# Side-chain swaps in a nanobody against an SbtR-like domain

The target was an SbtR-like C-terminal domain-containing transcriptional regulator from the Terrabacteria group.

Target sequence: MLAAYALMTYERPHGTELAALVHRGEHIARAQQQLSDFIRDLLTEGAETGDVRDDVAPDELASYCLHALAAASSLPSKAAVRRLVMVTLAGLRPPR

Starting nanobody, numbered sequentially: QVQLQESGGGLVQPGGSLRLSCAASGRDPNLVAASWFRQAPGKEREFVATAILRGPSTFYADSVQGRFTVSRDNAKNTVYLQMNSLKPEDTAVYYCAIYSFRNLADDTGYWGQGTQVTVSS

This is the structural model for those sequences.
């Protein structure tokens, strides 16, 4: 799912959806908030099931994910986007 | 393993409505989210909508916000896409996908074969 969203961002260089999350006006801020809320709830569920770390607040992890997904538009290939998503997900795993 | 079957596509006039269904069979206790994608002829596949399976949050592409609603019936293992105020540009093959945390980093989540939606006079 996150890989799919990151690849969509990579494939849409016009900056109309996820790719433009950081630098646009008020309508982009609304879309960013909706995506942030979705990611936070996803991470909250993952913490409940033990798939996501619970020692960092879901809001903080969601901000981490949102900025990682925004970076996909700057990457040179789909393979680089997939590696970025894998690194992002590794940071979400529970600590040992 | 989970298998997905879409249904509910068809031909509809502009301004009309359709409801797509995505029935999941098999078991995966780690499923967390479902998404709808679409692909028009000659275009790349695009994101439409997503929902958390065990919570209230949804997210929509700008092009469908306010017209489409994603929902689910967990007792039936089915995800729905209610499509209202349909436009010719909504013509596409619609795919559902369902994810676990293990396949979020991978675009090889569980996918259906697609259902055709055609909006035309």
């Amino acid at each position: 799912m996150l890989a799919a969203y990151a690849l969509m961002t990579y494939e849409r260089p016009h900056g109309t959806e996820l790719a433009a999350l950081v630098h646009r006006g008020e309508h982009i801020a609304r879309a960013q908030q909706q995506l942030s809320d979705f990611i936070r709830d996803l991470l909250t569920e993952g913490a409940e099931t033990g798939d996501v770390r619970d020692d960092v607040a879901p809001d903080e992890l969601a901000s981490y994910c949102l900025h990682a997904l925004a970076a996909a538009s700057s990457l040179p290939s789909k393979a680089a986007v997939r590696r970025l998503v894998m690194v992002t997900l590794a940071g979400l795993r529970p600590p040992r | 393993q989970v298998q997905l079957q879409e249904s509910g596509g068809g031909l509809v006039q502009p301004g009309g409505s359709l409801r797509l269904s995505c029935a999941a069979s098999g078991r995966d206790p780690n499923l967390v989210a479902a998404s709808w994608f679409r692909q028009a002829p000659g275009k790349e596949r695009e994101f439409v909508a997503t929902a958390i399976l065990r919570g209230p949050s949804t997210f929509y592409a700008d092009s469908v916000q306010g017209r489409f609603t994603v929902s689910r019936d967990n007792a039936k293992n089915t995800v729905y896409l209610q499509m209202n105020s349909l436009k010719p540009e909504d013509t596409a093959v619609y795919y559902c996908a369902i994810y676990s945390f293990r396949n979020l980093a991978d675009d090889t989540g569980y996918w259906g074969q697609g259902t055709q939606v055609t909006v035309s006079s």

All structures and binding effects were computed rather than measured.

## Trial 1: A33G/T50F/R54I

A33G/T50F/R54I in the binder greatly weakened predicted binding. In the starting design, A33 had touched target M1, T50 had hydrogen-bonded to target Y5, and R54 had formed a salt bridge with target E45. The variant could not be placed reliably, leaving the cause uncertain. The starting design remained the reference, the best design so far.

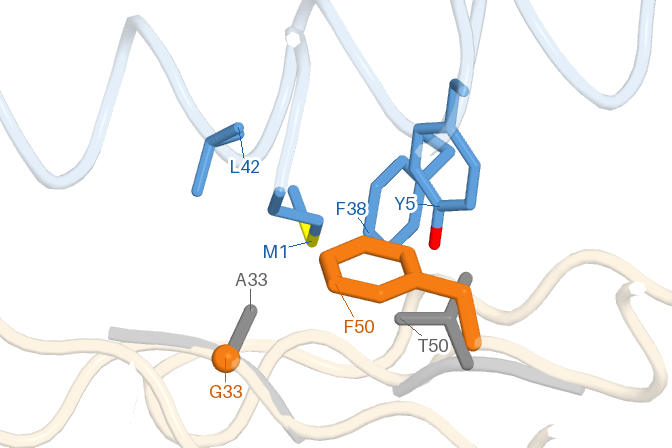
T50F and A33G, overlaid on the earlier pose near target M1, Y5 and F38, with old side chains gray, new ones orange and target residues blue. Throughout, dashed lines are the polar contacts of just the one model drawn; the text follows the consensus of the predictions, so the two can differ.

## Trial 2: G55R/T58P/D107G

With G55R/T58P/D107G, the modelled hold on the target became tighter. In CDR2, G55 had made no lasting contact, whereas arginine lay against target D41, T44 and E45 and formed salt bridges with E45 and E48. Its positive charge plausibly suited this acidic helix face. Binder Y60 also gained a backbone hydrogen bond to target Q34, while contacts at binder positions 58 and 107 were unchanged. All three swaps entered the reference.

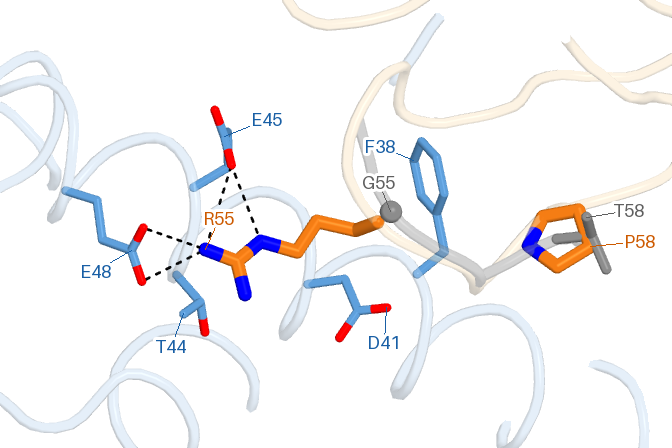
G55R and T58P near target F38, D41, E45 and E48.

## Trial 3: N30S/I52T/P56G

The N30S/I52T/P56G change seemed to help predicted binding. Threonine kept the isoleucine's packing against target F38, D41 and L42 and added a hydrogen bond to E45, a sensible fit where hydrophobic and acidic surfaces meet. Binder L53 and R54 gained backbone hydrogen bonds to target E45, and R54 moved its salt bridge to E48. Binder S30 and G56 only grazed the target, though glycine may have let the loop settle. This variant became the reference.

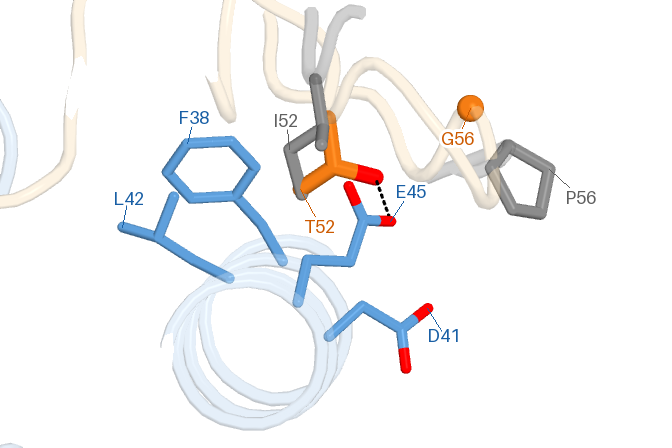
I52T and P56G near target F38, D41, L42 and E45.

## Trial 4: T52I/R55G/S57T/P58T

Mutant T52I/R55G/S57T/P58T showed greatly diminished predicted binding. Binder I52 lost the hydrogen bond to target E45, G55 lost both salt bridges, and the backbone bonds from L53 and R54 disappeared. Binder T57 still bonded to target D41, and T58 made little contact. Dismantling the network around target E45 probably explained the decline, and the reference stood.

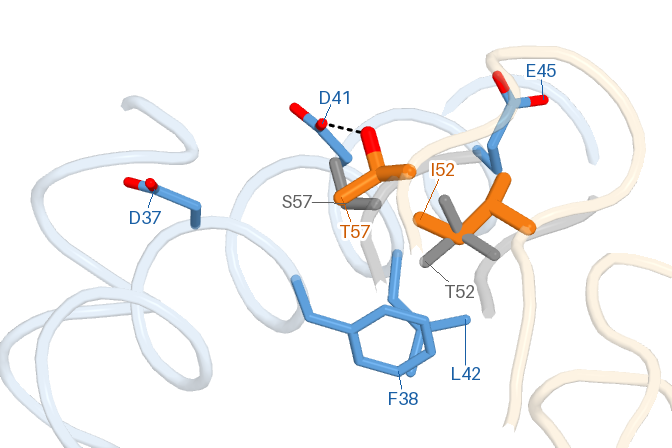
T52I and S57T near target F38, D41 and E45.

## Trial 5: R54Y/R55N/F101R

R54Y/R55N/F101R sharply weakened the computed interaction. The swaps removed both arginines facing the target's glutamates and put a charge in CDR3, where F101 had packed against target L42, L43, V52, L89 and L92. Either could have been costly, but no dependable pose emerged to distinguish them. The reference was kept.

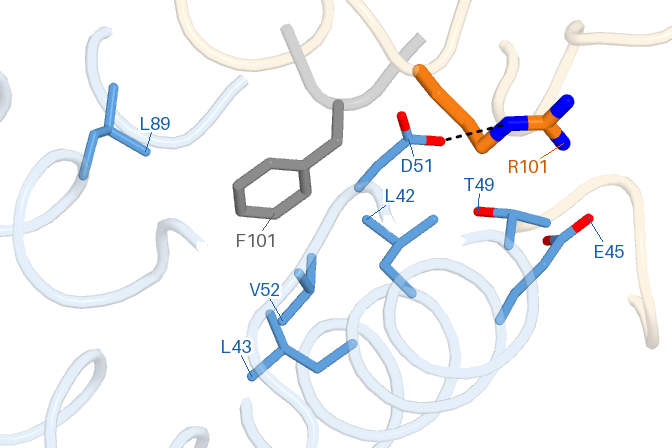
F101R near target L42, L43, V52 and L89.

## Trial 6: Y99F/S100G/F101I/N103D

Y99F/S100G/F101I/N103D tightened the predicted hold on the target. Binder F99 packed against target M1, which the tyrosine had not steadily touched in the reference. The smaller I101 traded the phenylalanine's leucine contacts for target G46 and D51 while keeping V52, and binder L104 gained contact with target L89. Binder positions 100 and 103 still made no lasting contact. CDR3 may have fitted better overall, although no single swap could be credited. All four joined the reference.

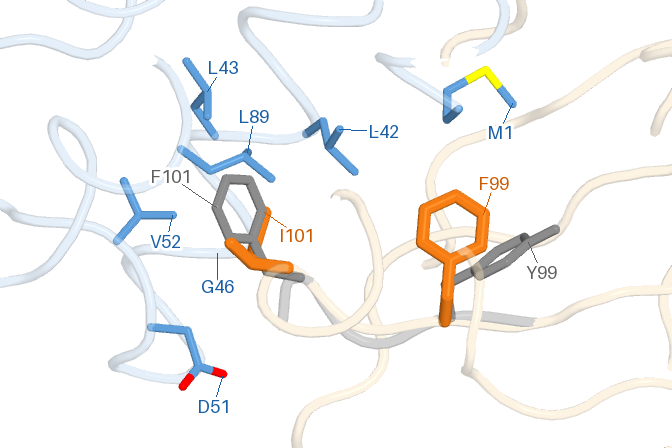
F101I and Y99F near target M1, G46, D51 and V52.

## Trial 7: V32W/R54K/R55H/A105I

The V32W/R54K/R55H/A105I change appeared to hurt predicted binding badly. Binder K54 preserved the salt bridge to target E48, but H55, shorter and mostly uncharged, formed neither of R55's bridges. Binder W32 reached target G46 and V52 as I101 lost them, suggesting competition for space. New packing of binder I105 against target M86 and L89 evidently did not compensate, and the reference stayed.

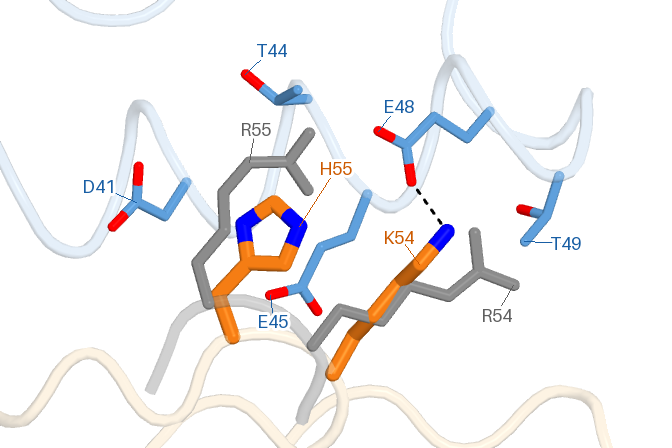
R55H and R54K near target D41, E45 and E48.

## Trial 8: S35E/L53Y/R54K/L104N

For mutant S35E/L53Y/R54K/L104N, modelled binding was much diminished. Binder L104 had packed against target M1, L2 and L89, but asparagine kept only L2, and binder F99 also lost M1. A polar amide probably suited this hydrophobic patch poorly. Binder Y53 and K54 retained their predecessors' contacts, while E35 reached target A3. The reference was unchanged.

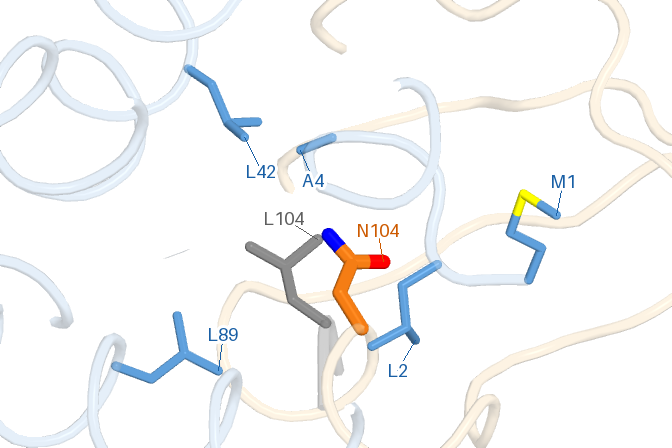
L104N near target M1, L2 and L89.

## Trial 9: T52N/R54T/F99N/A105V

T52N/R54T/F99N/A105V weakened predicted binding substantially. Binder N52 still bonded to target E45 but no longer packed against D41 or L42, suggesting that threonine offered shape as well as polarity. Binder T54 lost the bridge to target E48, and N99 scarcely reached target M1. Although binder V105 gained packing on target L89, three backbone bonds to E45 vanished. The reference was retained.

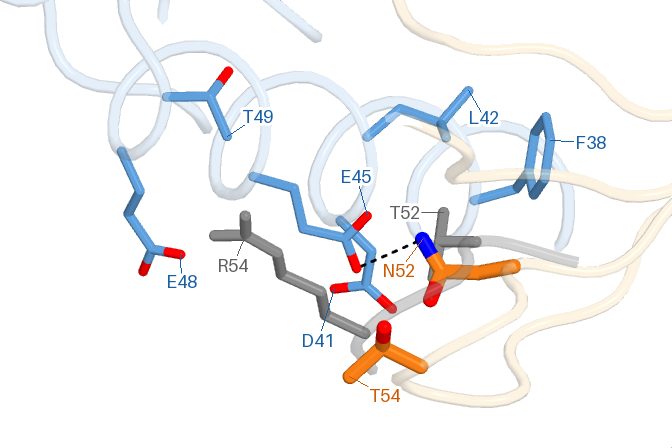
T52N and R54T near target L42, E45 and E48.

## Trial 10: S57W/P58D/F59W

After S57W/P58D/F59W, the computed hold was far looser. Binder S57 had hydrogen-bonded to target D41, P58 had made only glancing contact, and F59 had rested against target Q34, L35 and F38. Two tryptophans may have crowded this surface, but the pose was too uncertain to tell. None of the swaps was kept.

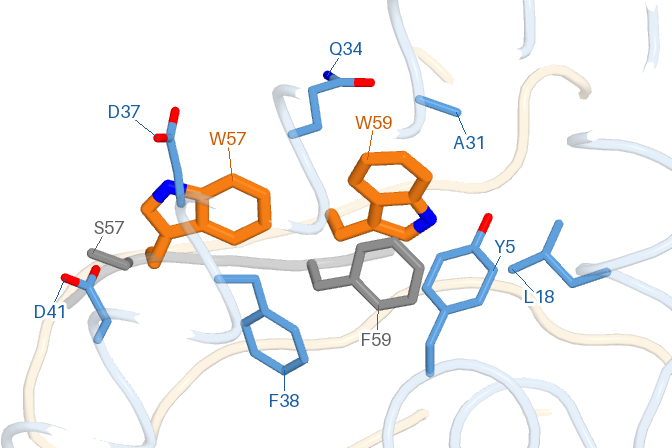
F59W and S57W near target Q34, F38 and D41.

## Trial 11: V32Y/T52M/R55Y/F59M

The V32Y/T52M/R55Y/F59M change seemed to hurt predicted binding severely. It removed binder T52's hydroxyl and R55's charge, both previously engaged with target E45, and replaced the packing residues V32 and F59. Without a trustworthy pose, the loss of those polar interactions was only a plausible explanation. The reference stood.

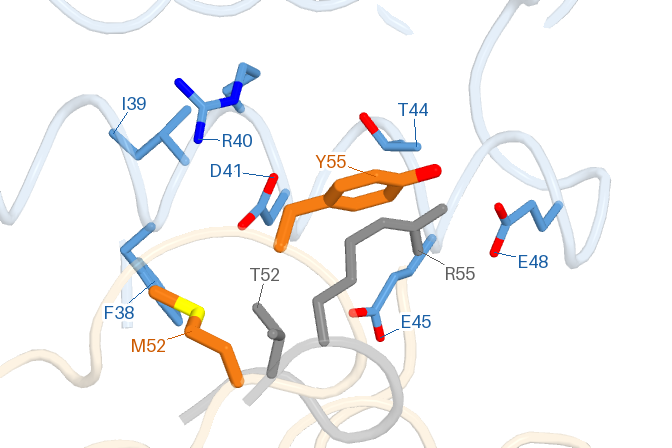
R55Y and T52M, overlaid on the earlier pose near target D41, E45 and E48.

## Trial 12: P58S/F59W/L104W

Mutant P58S/F59W/L104W had diminished predicted binding. Binder W59 reached target M8 and T9 but left Q34, and Y60 lost its backbone bond to that glutamine. Binder W104 gained target Y5 and L42 but lost M1, while S58 remained peripheral. The larger rings apparently displaced useful contacts in making new ones, and the reference was kept.

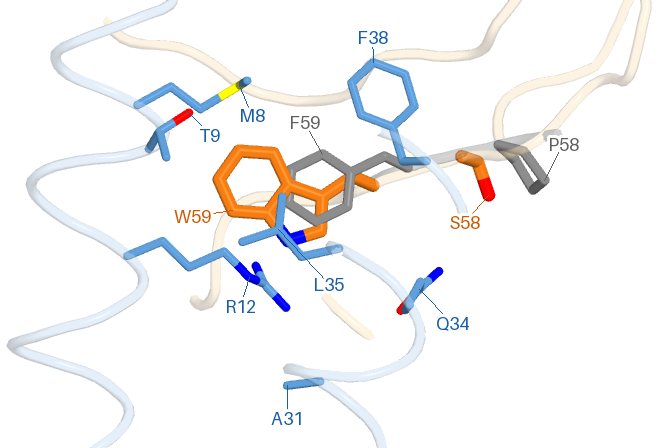
F59W and P58S near target M8, T9, Q34 and F38.

## Trial 13: L31Y/L53F/L104I

L31Y/L53F/L104I weakened modelled binding. Binder I104 kept target L89 but exchanged M1 and L2 for A3, and binder F99 lost M1 too. Since leucine and isoleucine are similarly hydrophobic, side-chain shape may have mattered here. Binder F53 kept its backbone bond, and Y31 lost only a faint contact with target T49. The reference stayed.

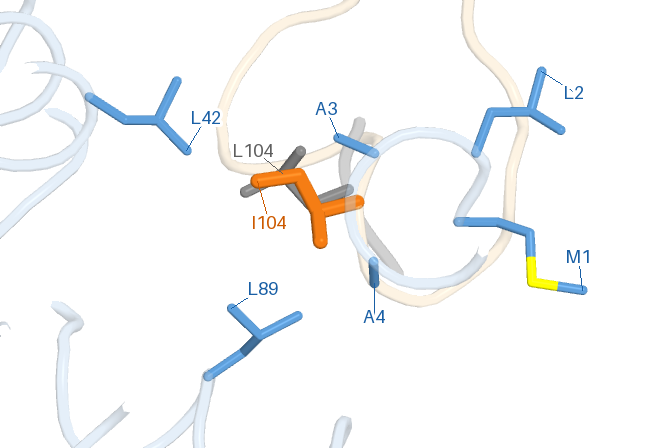
L104I near target M1, L2, A3 and L89.

## Trial 14: P29Y/V32Y/L53N

With P29Y/V32Y/L53N, the predicted hold became much looser. Binder V32 had packed against target L42 and E45, P29 had brushed target T49, and L53 had bonded through its backbone. No reliable pose was obtained, but all three variants with an aromatic residue at binder position 32 had now fared very poorly, suggesting limited room. The reference was unchanged.

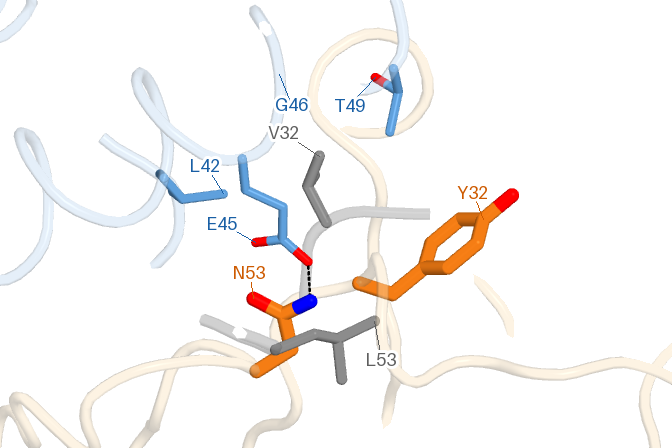
V32Y and L53N near target L42, E45 and G46.

## Trial 15: L53R/R102F/L104F

The L53R/R102F/L104F change appeared to hurt computed binding considerably. Binder F102 gave up arginine's salt bridge with target D51 for packing against D51, L89, L92 and R93. Binder F104 lost target M1 and L2, and I101 lost target G46 and D51, while R53 kept its backbone bond. The aromatic rings may have shifted CDR3 out of position. The reference was retained.

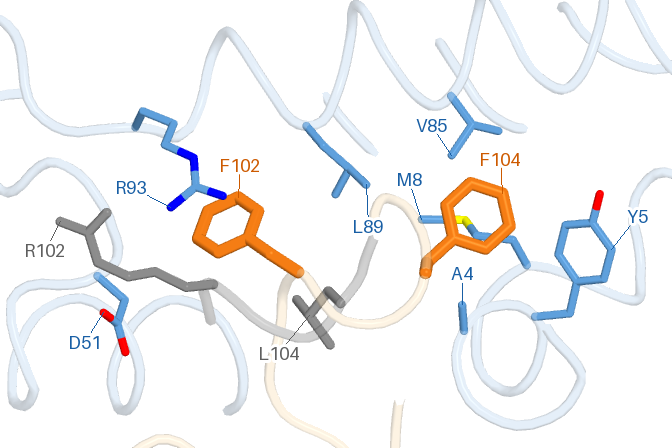
L104F and R102F near target D51, V85, L89 and R93.

## Trial 16: S30D/S57R/F59M

In mutant S30D/S57R/F59M, predicted binding was diminished. Binder D30 placed a negative charge beside target D51, and binder R102 lost its bridge to that aspartate. Binder R57 replaced serine's hydrogen bond with salt bridges to target D37 and D41, but also approached the positive R40. Binder M59 kept the phenylalanine's partners. Repulsion may have outweighed the new attractions, and the reference stood.

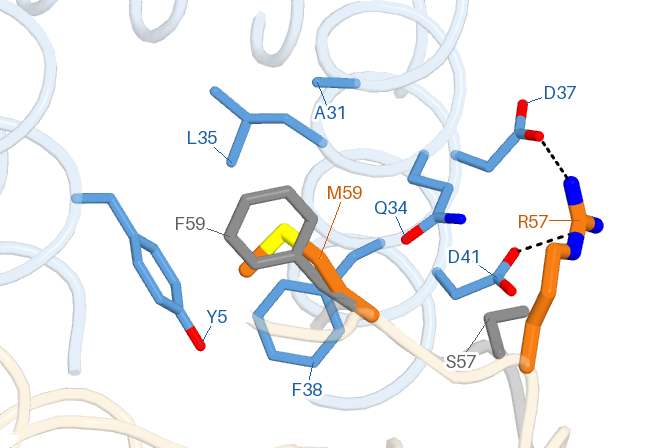
F59M and S57R near target Q34, D37, F38 and D41.

## The resulting design

The best design came from trial 6 and combined the swaps of trials 2, 3 and 6. It had a confidently modelled interface and was predicted to bind far better than the starting nanobody.

Final sequence: QVQLQESGGGLVQPGGSLRLSCAASGRDPSLVAASWFRQAPGKEREFVATATLRRGSPFYADSVQGRFTVSRDNAKNTVYLQMNSLKPEDTAVYYCAIFGIRDLADGTGYWGQGTQVTVSS

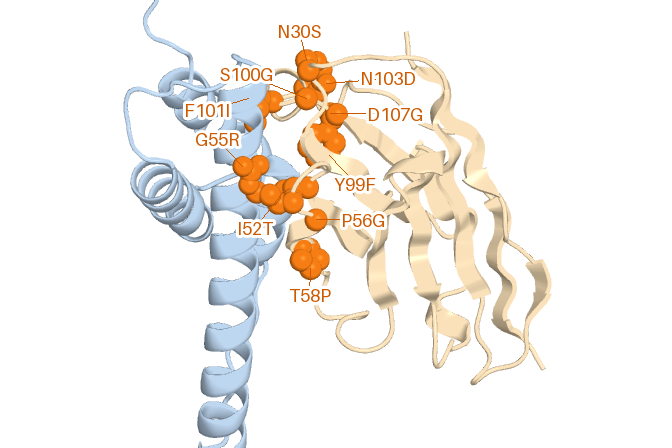
The final complex, with the target pale blue, the binder pale orange and side chains that differ from the start as orange spheres.

## What the predictions favored

Because swaps were made in groups, preferences at individual positions remained inferences. Against the target's acidic helix face, D41 to E48, the predictions favored arginines at binder positions 54 and 55, a small hydroxyl-bearing residue at 57, and threonine at 52, which both packed and hydrogen-bonded. Target E45 was the hub, also accepting backbone bonds from binder residues 53 to 55.

Hydrophobic contacts called for a close fit: binder V32 against target L42, F59 against target L35 and F38, F99 against target M1, I101 against target V52, and L104 against target M1, L2 and L89. Binder R102 added a salt bridge to target D51.

The predictions disfavored variants that replaced either CDR2 arginine or L104, put an aromatic ring at binder position 32 or tryptophan at 59, or brought negative charge near target D51. Extra bulk often made new contacts, but at the expense of existing ones.